Side-chain changes in a minibinder against a Hymenobacter response regulator

The target was a response regulator receiver domain-containing protein from Hymenobacter.

Target sequence: MLKERHKIFVVDDDPFCLKLMENALRINGFEDVHSFESGATCLNALIEEPDIIFLDQVMDSVSGTDTLKAIKRFNPDIYVVFVSGQQQVEVAVESLKYGAFDYIVKDEQLTSKIGAVLAKILVVRTMLARQKPPRSSRLLSFFNLLSFTFTFLGGLSLFSH

Starting minibinder sequence: RDGFSEEDKAKIRKTAEEIAAKYEPILAEFKRQSEASGGALDYNPEFSKHRRQALGRLLTAKLWLADL

Co-folded model of the target and the binder:
Amino acid sequence: MLKERHKIFVVDDDPFCLKLMENALRINGFEDVHSFESGATCLNALIEEPDIIFLDQVMDSVSGTDTLKAIKRFNPDIYVVFVSGQQQVEVAVESLKYGAFDYIVKDEQLTSKIGAVLAKILVVRTMLARQKPPRSSRLLSFFNLLSFTFTFLGGLSLFSH
Amino acid sequence: RDGFSEEDKAKIRKTAEEIAAKYEPILAEFKRQSEASGGALDYNPEFSKHRRQALGRLLTAKLWLADL
């Protein structure tokens, strides 16, 4: 099941909020949850290859936005969900610009919002999995790869900006 | 979307639409290159990774739009 196989990071400098998030995740069936009190400690732990990071926006040292950018630089496939104590449109817009998957407010509906985010992540992961090619074409693709490398690299570099 | 004013929703919508407008032509170019290669690029790990990441950005923007 998706719940049993996901490594989750929770980042919040308020220990009470970490406990709230841990409880909400446990109720939704997440068992592999690791908590961090700062963006810096989270970034140092990325080698553990988390699948999902719940990231508080308000932290004293490294901003949530800067932490998001660093996470995405390390691995763009990590799903980052911003979690805020209050609704702030500027944070929502900024998070979307830098690749956050979703933005949620810590309120009485936190547990159900986490369930909804999981459902959205599953939809996206399913759609992305449908992009994989059939296995039977692998050998032919290997020979064609060598002849196509310069065109692909040139074209991709143009779009990465 | 939870508690955002219509003015705030409009700001979020504009940003999501800008992201979608950025990534739709990028994904179209990935499709053209795949077809030009006879599908061979679909098996290149770097090509597949970058295409998947671009599609992830587009789908995320579309989900934000759907939730508004």

All structures and outcomes were computed, each effect coming from a model's scoring of the predicted interface, with no experimental check.

The first mutant, R51E, left predicted affinity about the same. In the binder's second helix, R51 had donated a hydrogen bond to the backbone of target Q131. Glutamate could not donate that bond and found no stable partner, which suggested that the bond contributed little. The starting design remained the running best.

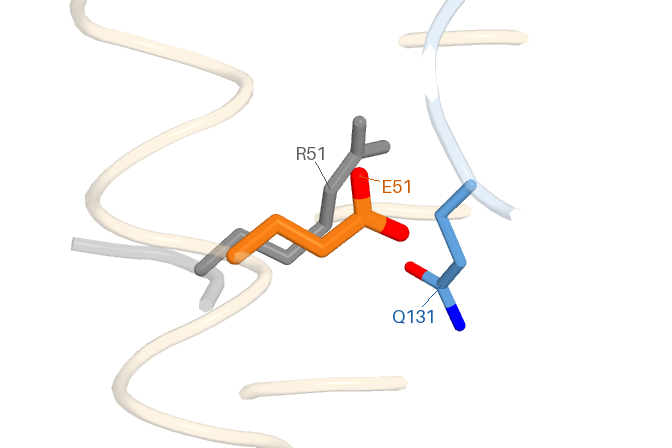
R51E beside target Q131, with the old side chain in gray, the new one in orange and the target in blue. The close-ups each come from a single predicted structure, whose polar contacts are dashed; the discussion ignores those that don't recur across predictions.

With D2S/D8V/D42P, predicted affinity fell sharply. In the binder's opening loop, S2 lacked the backbone hydrogen bond from D2 to target Q87. V8, in the first helix, still met target V89, while P42, between the helices, lost a faint contact with target P133. The binder shifted, and its F4 and I12 came away from V89. Disturbed hydrophobic packing may have caused the fall, but no single change could be blamed.

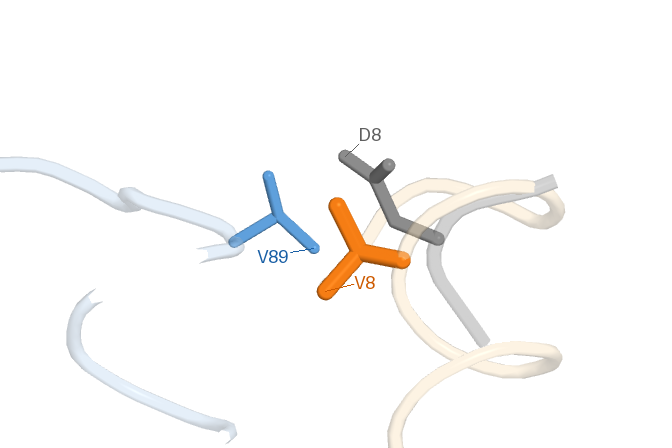
D8V shown with target V89.

F47W made no real difference to the score and was not kept. F47, in the second helix, had rested against target F152, whereas the larger tryptophan held no lasting contact. That aromatic pairing therefore seemed dispensable.

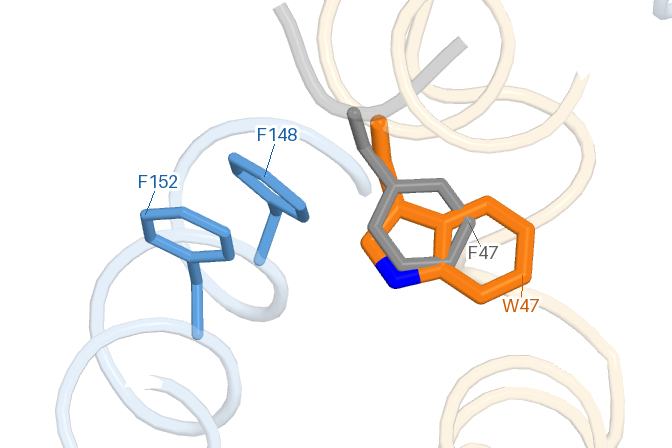
F47W with target F148 and F152.

The mutant F4L/F30Y/L55V was inferior by the score. Binder F4 had nestled among target Q87, V89 and Y103, but leucine only grazed Q87. In the first helix, Y30 lost the contact of F30 with target L156, and in the second, V55 kept target L128 but no longer reached Q131. Smaller side chains cover less surface, so thinner packing was a plausible cause, though each change's share was unknown.

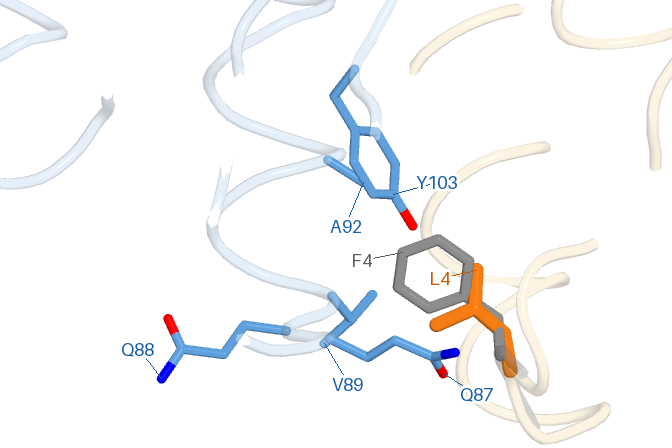
F4L among target Q87, Q88, V89, A92 and Y103.

Predicted affinity held steady with D2E. The binder moved, yet glutamate preserved the backbone hydrogen bond to target Q87. Main-chain bonds often survive a conservative change, and the longer side chain brought no evident benefit.

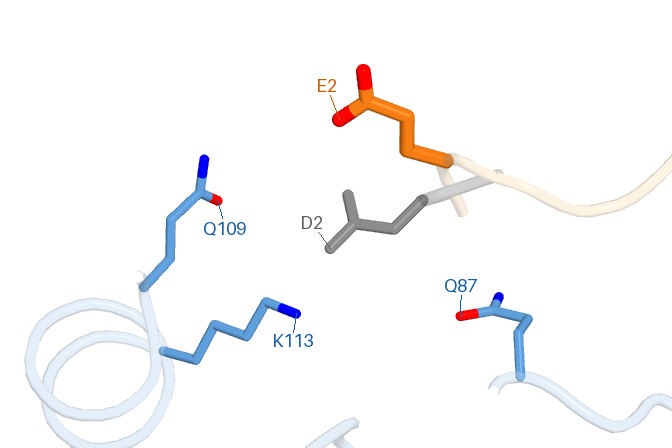
D2E with target Q87, Q109 and K113.

Q33M increased predicted affinity and became the running best. Glutamine at this first-helix position had only brushed target F152, while methionine packed against it. A flexible, nonpolar side chain suits an aromatic ring and is cheaper to remove from water than an amide, which probably explained the gain.

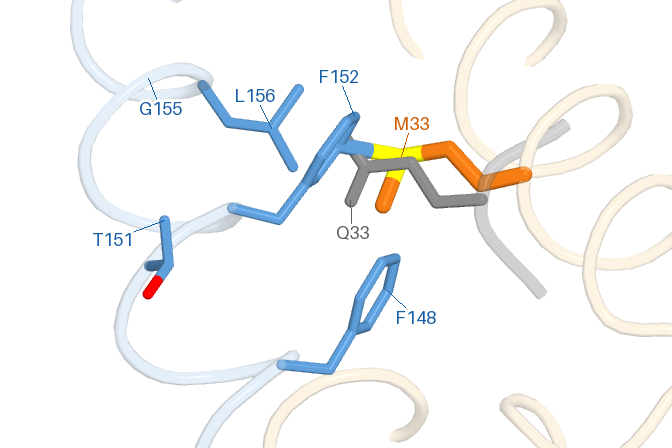
Q33M near target F148, T151, F152, G155 and L156.

Built on that design, E29F/R51L/T60F was far less likely to bind, by the model. Binder position 29 had no stable contact before or after, and L51 lost a marginal one with target Q131. In the second helix, F60 reached target Y79 as well as the F101 that threonine had touched. However, the binder shifted, and its W64 lost a hydrogen bond to the F101 backbone. The bulky ring may have displaced the helix, although it was not tested alone.

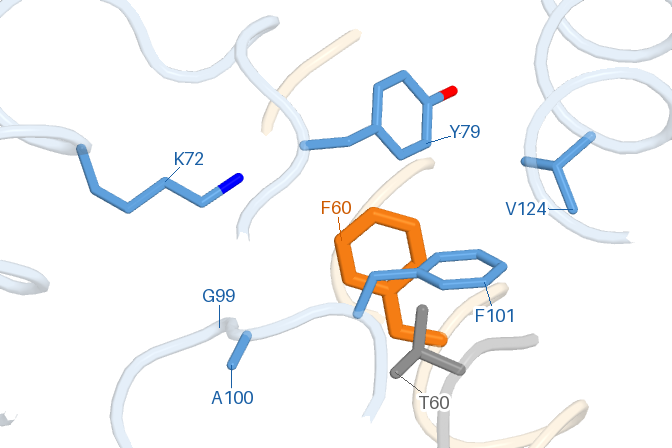
T60F with target K72, Y79, G99, A100, F101 and V124.

Predicted affinity rose with M33E/R52Q/G56L, and all three changes were carried forward as the running best. E33 gave up the packing against target F152. In the second helix, R52 had formed a salt bridge with target D77 and leaned on L128; Q52 instead hydrogen-bonded to the L128 backbone and lay against target K132. G56 had scarcely reached L128, whereas L56 packed against target Y79 and L128. Leucine adds nonpolar surface and favors a helix more than glycine does, making it an attractive explanation, but the gain could be credited only to the combination.

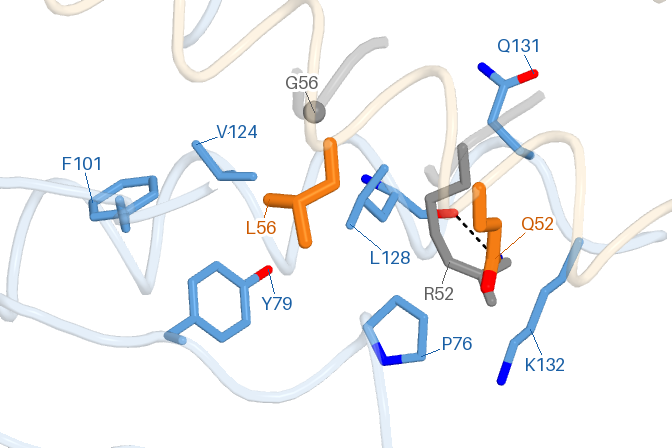
G56L and R52Q with target P76, Y79, F101, V124, L128, Q131 and K132.

I19Y was inferior to this new running best by the score. Like isoleucine, tyrosine reached from the first helix to target L96, but the binder shifted and its R57 lost hydrogen bonding to the backbone of target L96 and K97. New contacts from binder D42 and Y43 to target P133 and P134 did not compensate. The ring was probably too large to fit without moving its neighbors.

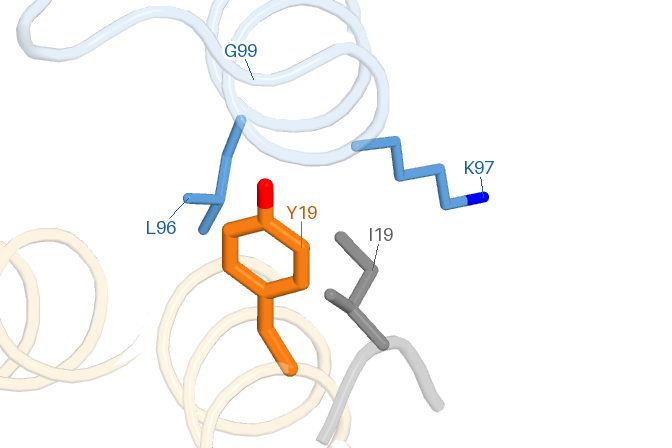
I19Y beside target L96, K97 and G99.

Y43D left the design about as likely to bind, by the model. Y43, in the loop between the helices, had lain against target P133, and aspartate made no persistent contact. Aromatic rings often pair well with proline, but this pairing appeared to matter little.

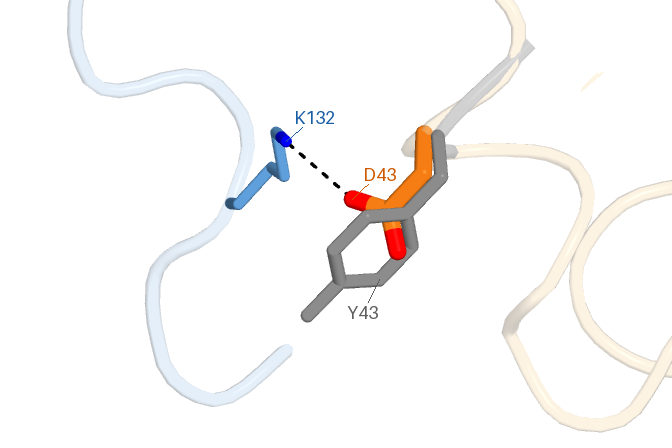
Y43D near target K132, with the old binder overlaid on the new pose.

The score was essentially unchanged by Y23F. Neither residue at this first-helix position engaged the target consistently, so removing the hydroxyl cost no direct interaction. Binder L59 lost its contact with target V124, as it had in several other neutral mutants.

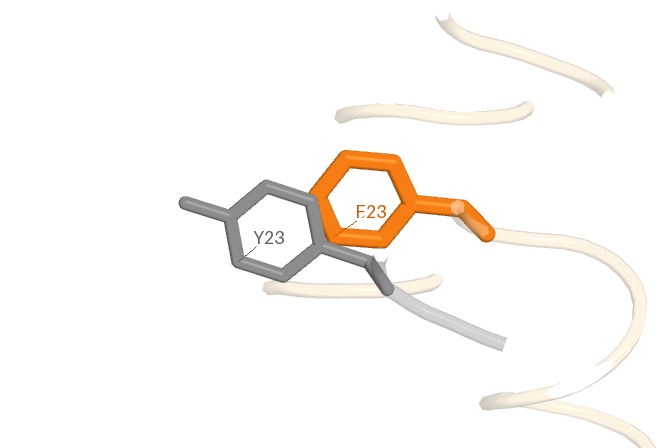
Y23F, with no target residue near enough to draw.

For F4Q/T15L/R51S, predicted affinity decreased. Q4 replaced the broad packing of F4 with a hydrogen bond to target Y103. In the first helix, L15 retained target L96 and K97 but lost V93, and binder S51 dropped the bond to target Q131. The pose changed, taking binder D8 and K11 off target V89. Since R51E had shed the Q131 bond harmlessly, the other changes were likelier causes; a polar contact may have been a poor substitute for an aromatic ring.

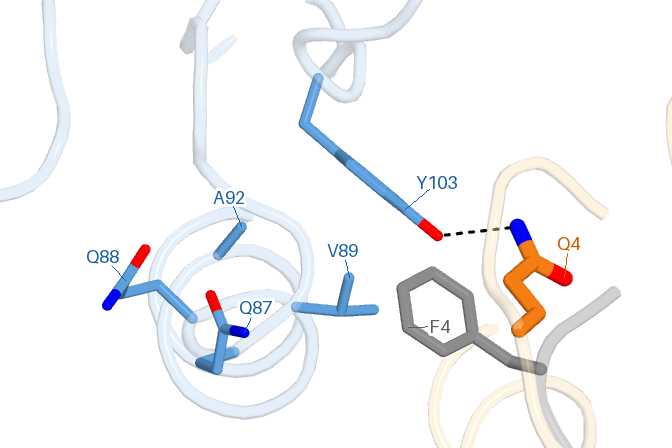
F4Q among target Q87, Q88, V89, A92 and Y103.

G3L/K31S/L58F scored on a par with the running best. In the opening loop, L3 kept the backbone hydrogen bond that glycine had made to target Q87, although binder D2 lost its own. Helical positions 31 and 58 had no settled target contact in either design, consistent with the flat result.

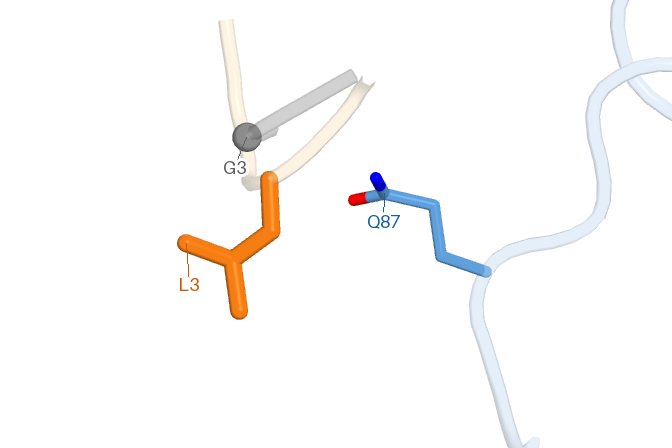
G3L beside target Q87.

By the model, F4Y/R51F/T60Q was less likely to bind. Y4 still touched target Q87 but left V89 and Y103, perhaps because its hydroxyl suited that largely nonpolar site poorly. F51 merely skimmed target Q131, where arginine had hydrogen-bonded. Q60 stayed against target F101, but the binder shifted and its W64 lost the bond to the F101 backbone. The same loss had accompanied T60F, hinting that position 60 had little spare room.

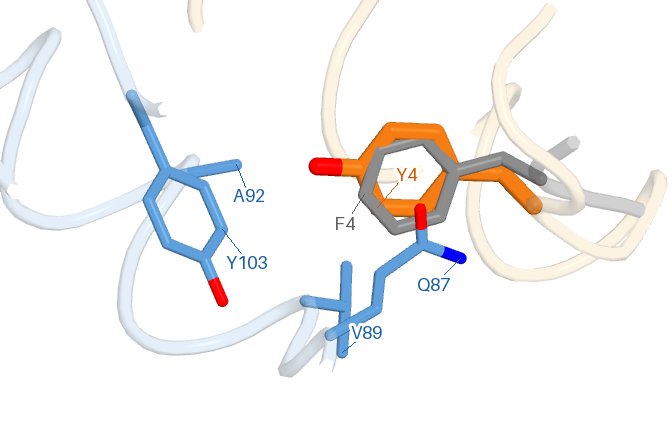
F4Y with target Q87, V89, A92 and Y103, the old binder superimposed on the new pose.

D42E had no appreciable effect on predicted affinity. The longer loop side chain turned a glancing contact with target P133 into packing, and binder Q52 settled against target L128. These added contacts did not translate into a gain, and the change was not kept.

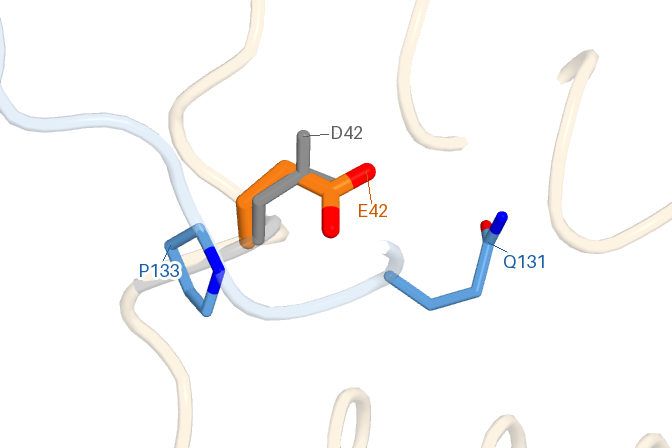
D42E with target Q131 and P133, the old binder placed on the new pose.

The mutant T15M/S48N/K62F was neither superior nor inferior by the score. M15 covered target V93, L96 and K97 as threonine had. In the second helix, position 48 remained at the fringe of target Q131, and position 62 still had no regular partner. The binder shifted and lost some packing at its L55 and L59, apparently at little net cost.

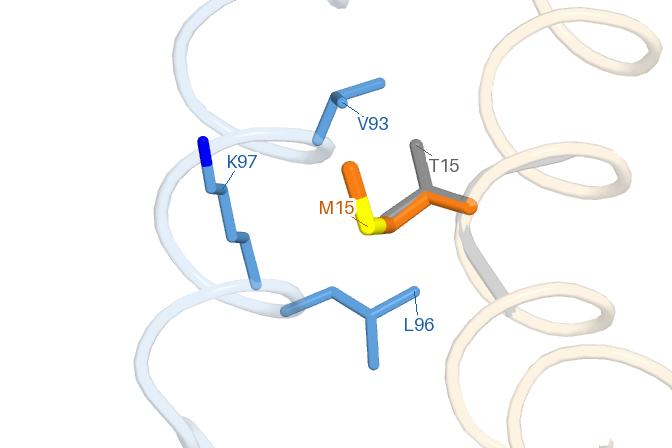
T15M with target V93, L96 and K97, the old binder overlaid on the new pose.

With I12N/L55F/R57A, predicted affinity fell steeply. In the running best, I12 had packed against target V89, L55 against target L128 and Q131, and R57 had hydrogen-bonded to the backbone of target L96 and K97. The model could not place the mutant reliably, so there were no new contacts to interpret. Added polarity at 12, extra bulk at 55 and the missing hydrogen-bond donor at 57 could each have contributed.

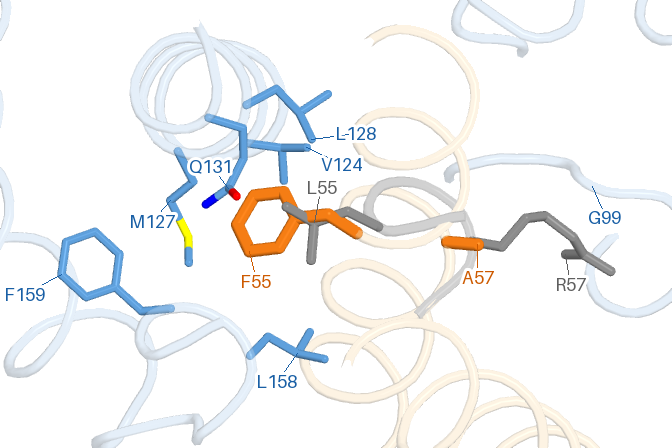
L55F and R57A, with the mutant laid onto the earlier design's pose, near target G99, V124, M127, L128, Q131, L158 and F159.

The best design overall came from M33E/R52Q/G56L and differed from the start by Q33E/R52Q/G56L. It was superior to the start by the score, and its interface was predicted with confidence.

Final sequence: RDGFSEEDKAKIRKTAEEIAAKYEPILAEFKRESEASGGALDYNPEFSKHRQQALLRLLTAKLWLADL

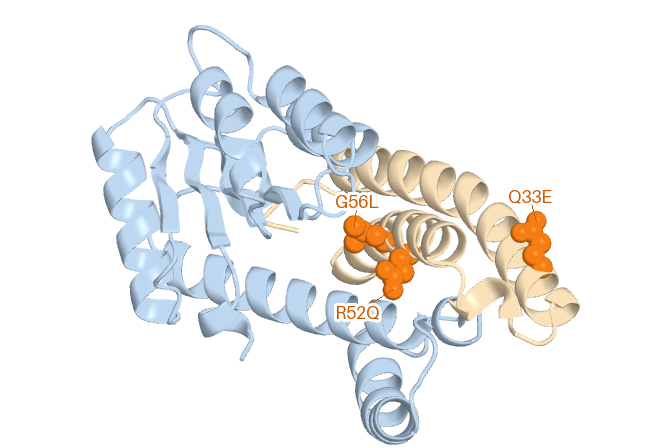
The final complex, with the target in pale blue, the binder in pale orange and the side chains that differ from the start as orange spheres.

The predictions favored a binder whose second helix laid nonpolar side chains along the target: L55 and L56 around target L128, with L56 also reaching Y79; L59 on target V124 and M127; T60 and L63 on target F101; and W64 among target A92, L96, D102 and Y103. Binder Q52, R57 and W64 added hydrogen bonds to the target backbone. Binder R1 and D67 formed salt bridges with target D102 and K120, although they, like W64, were never varied. Around target V89 and L96, the favored arrangement had phenylalanine at binder position 4, isoleucine at 12 and 19, and threonine or methionine at 15. Methionine at 33 helped on its own, but the best design did without it.

The model disfavored tyrosine at binder position 19. It also disfavored every mutant that replaced F4 or L55, enlarged T60, or removed I12 and R57, though all of these carried several changes. Single changes at 2, 23, 42, 43, 47 and 51 made little difference. Overall, the predictions favored filling open space with moderately sized hydrophobic side chains, while avoiding bulk that disturbed the hydrogen bonds from binder R57 and W64 to the target backbone.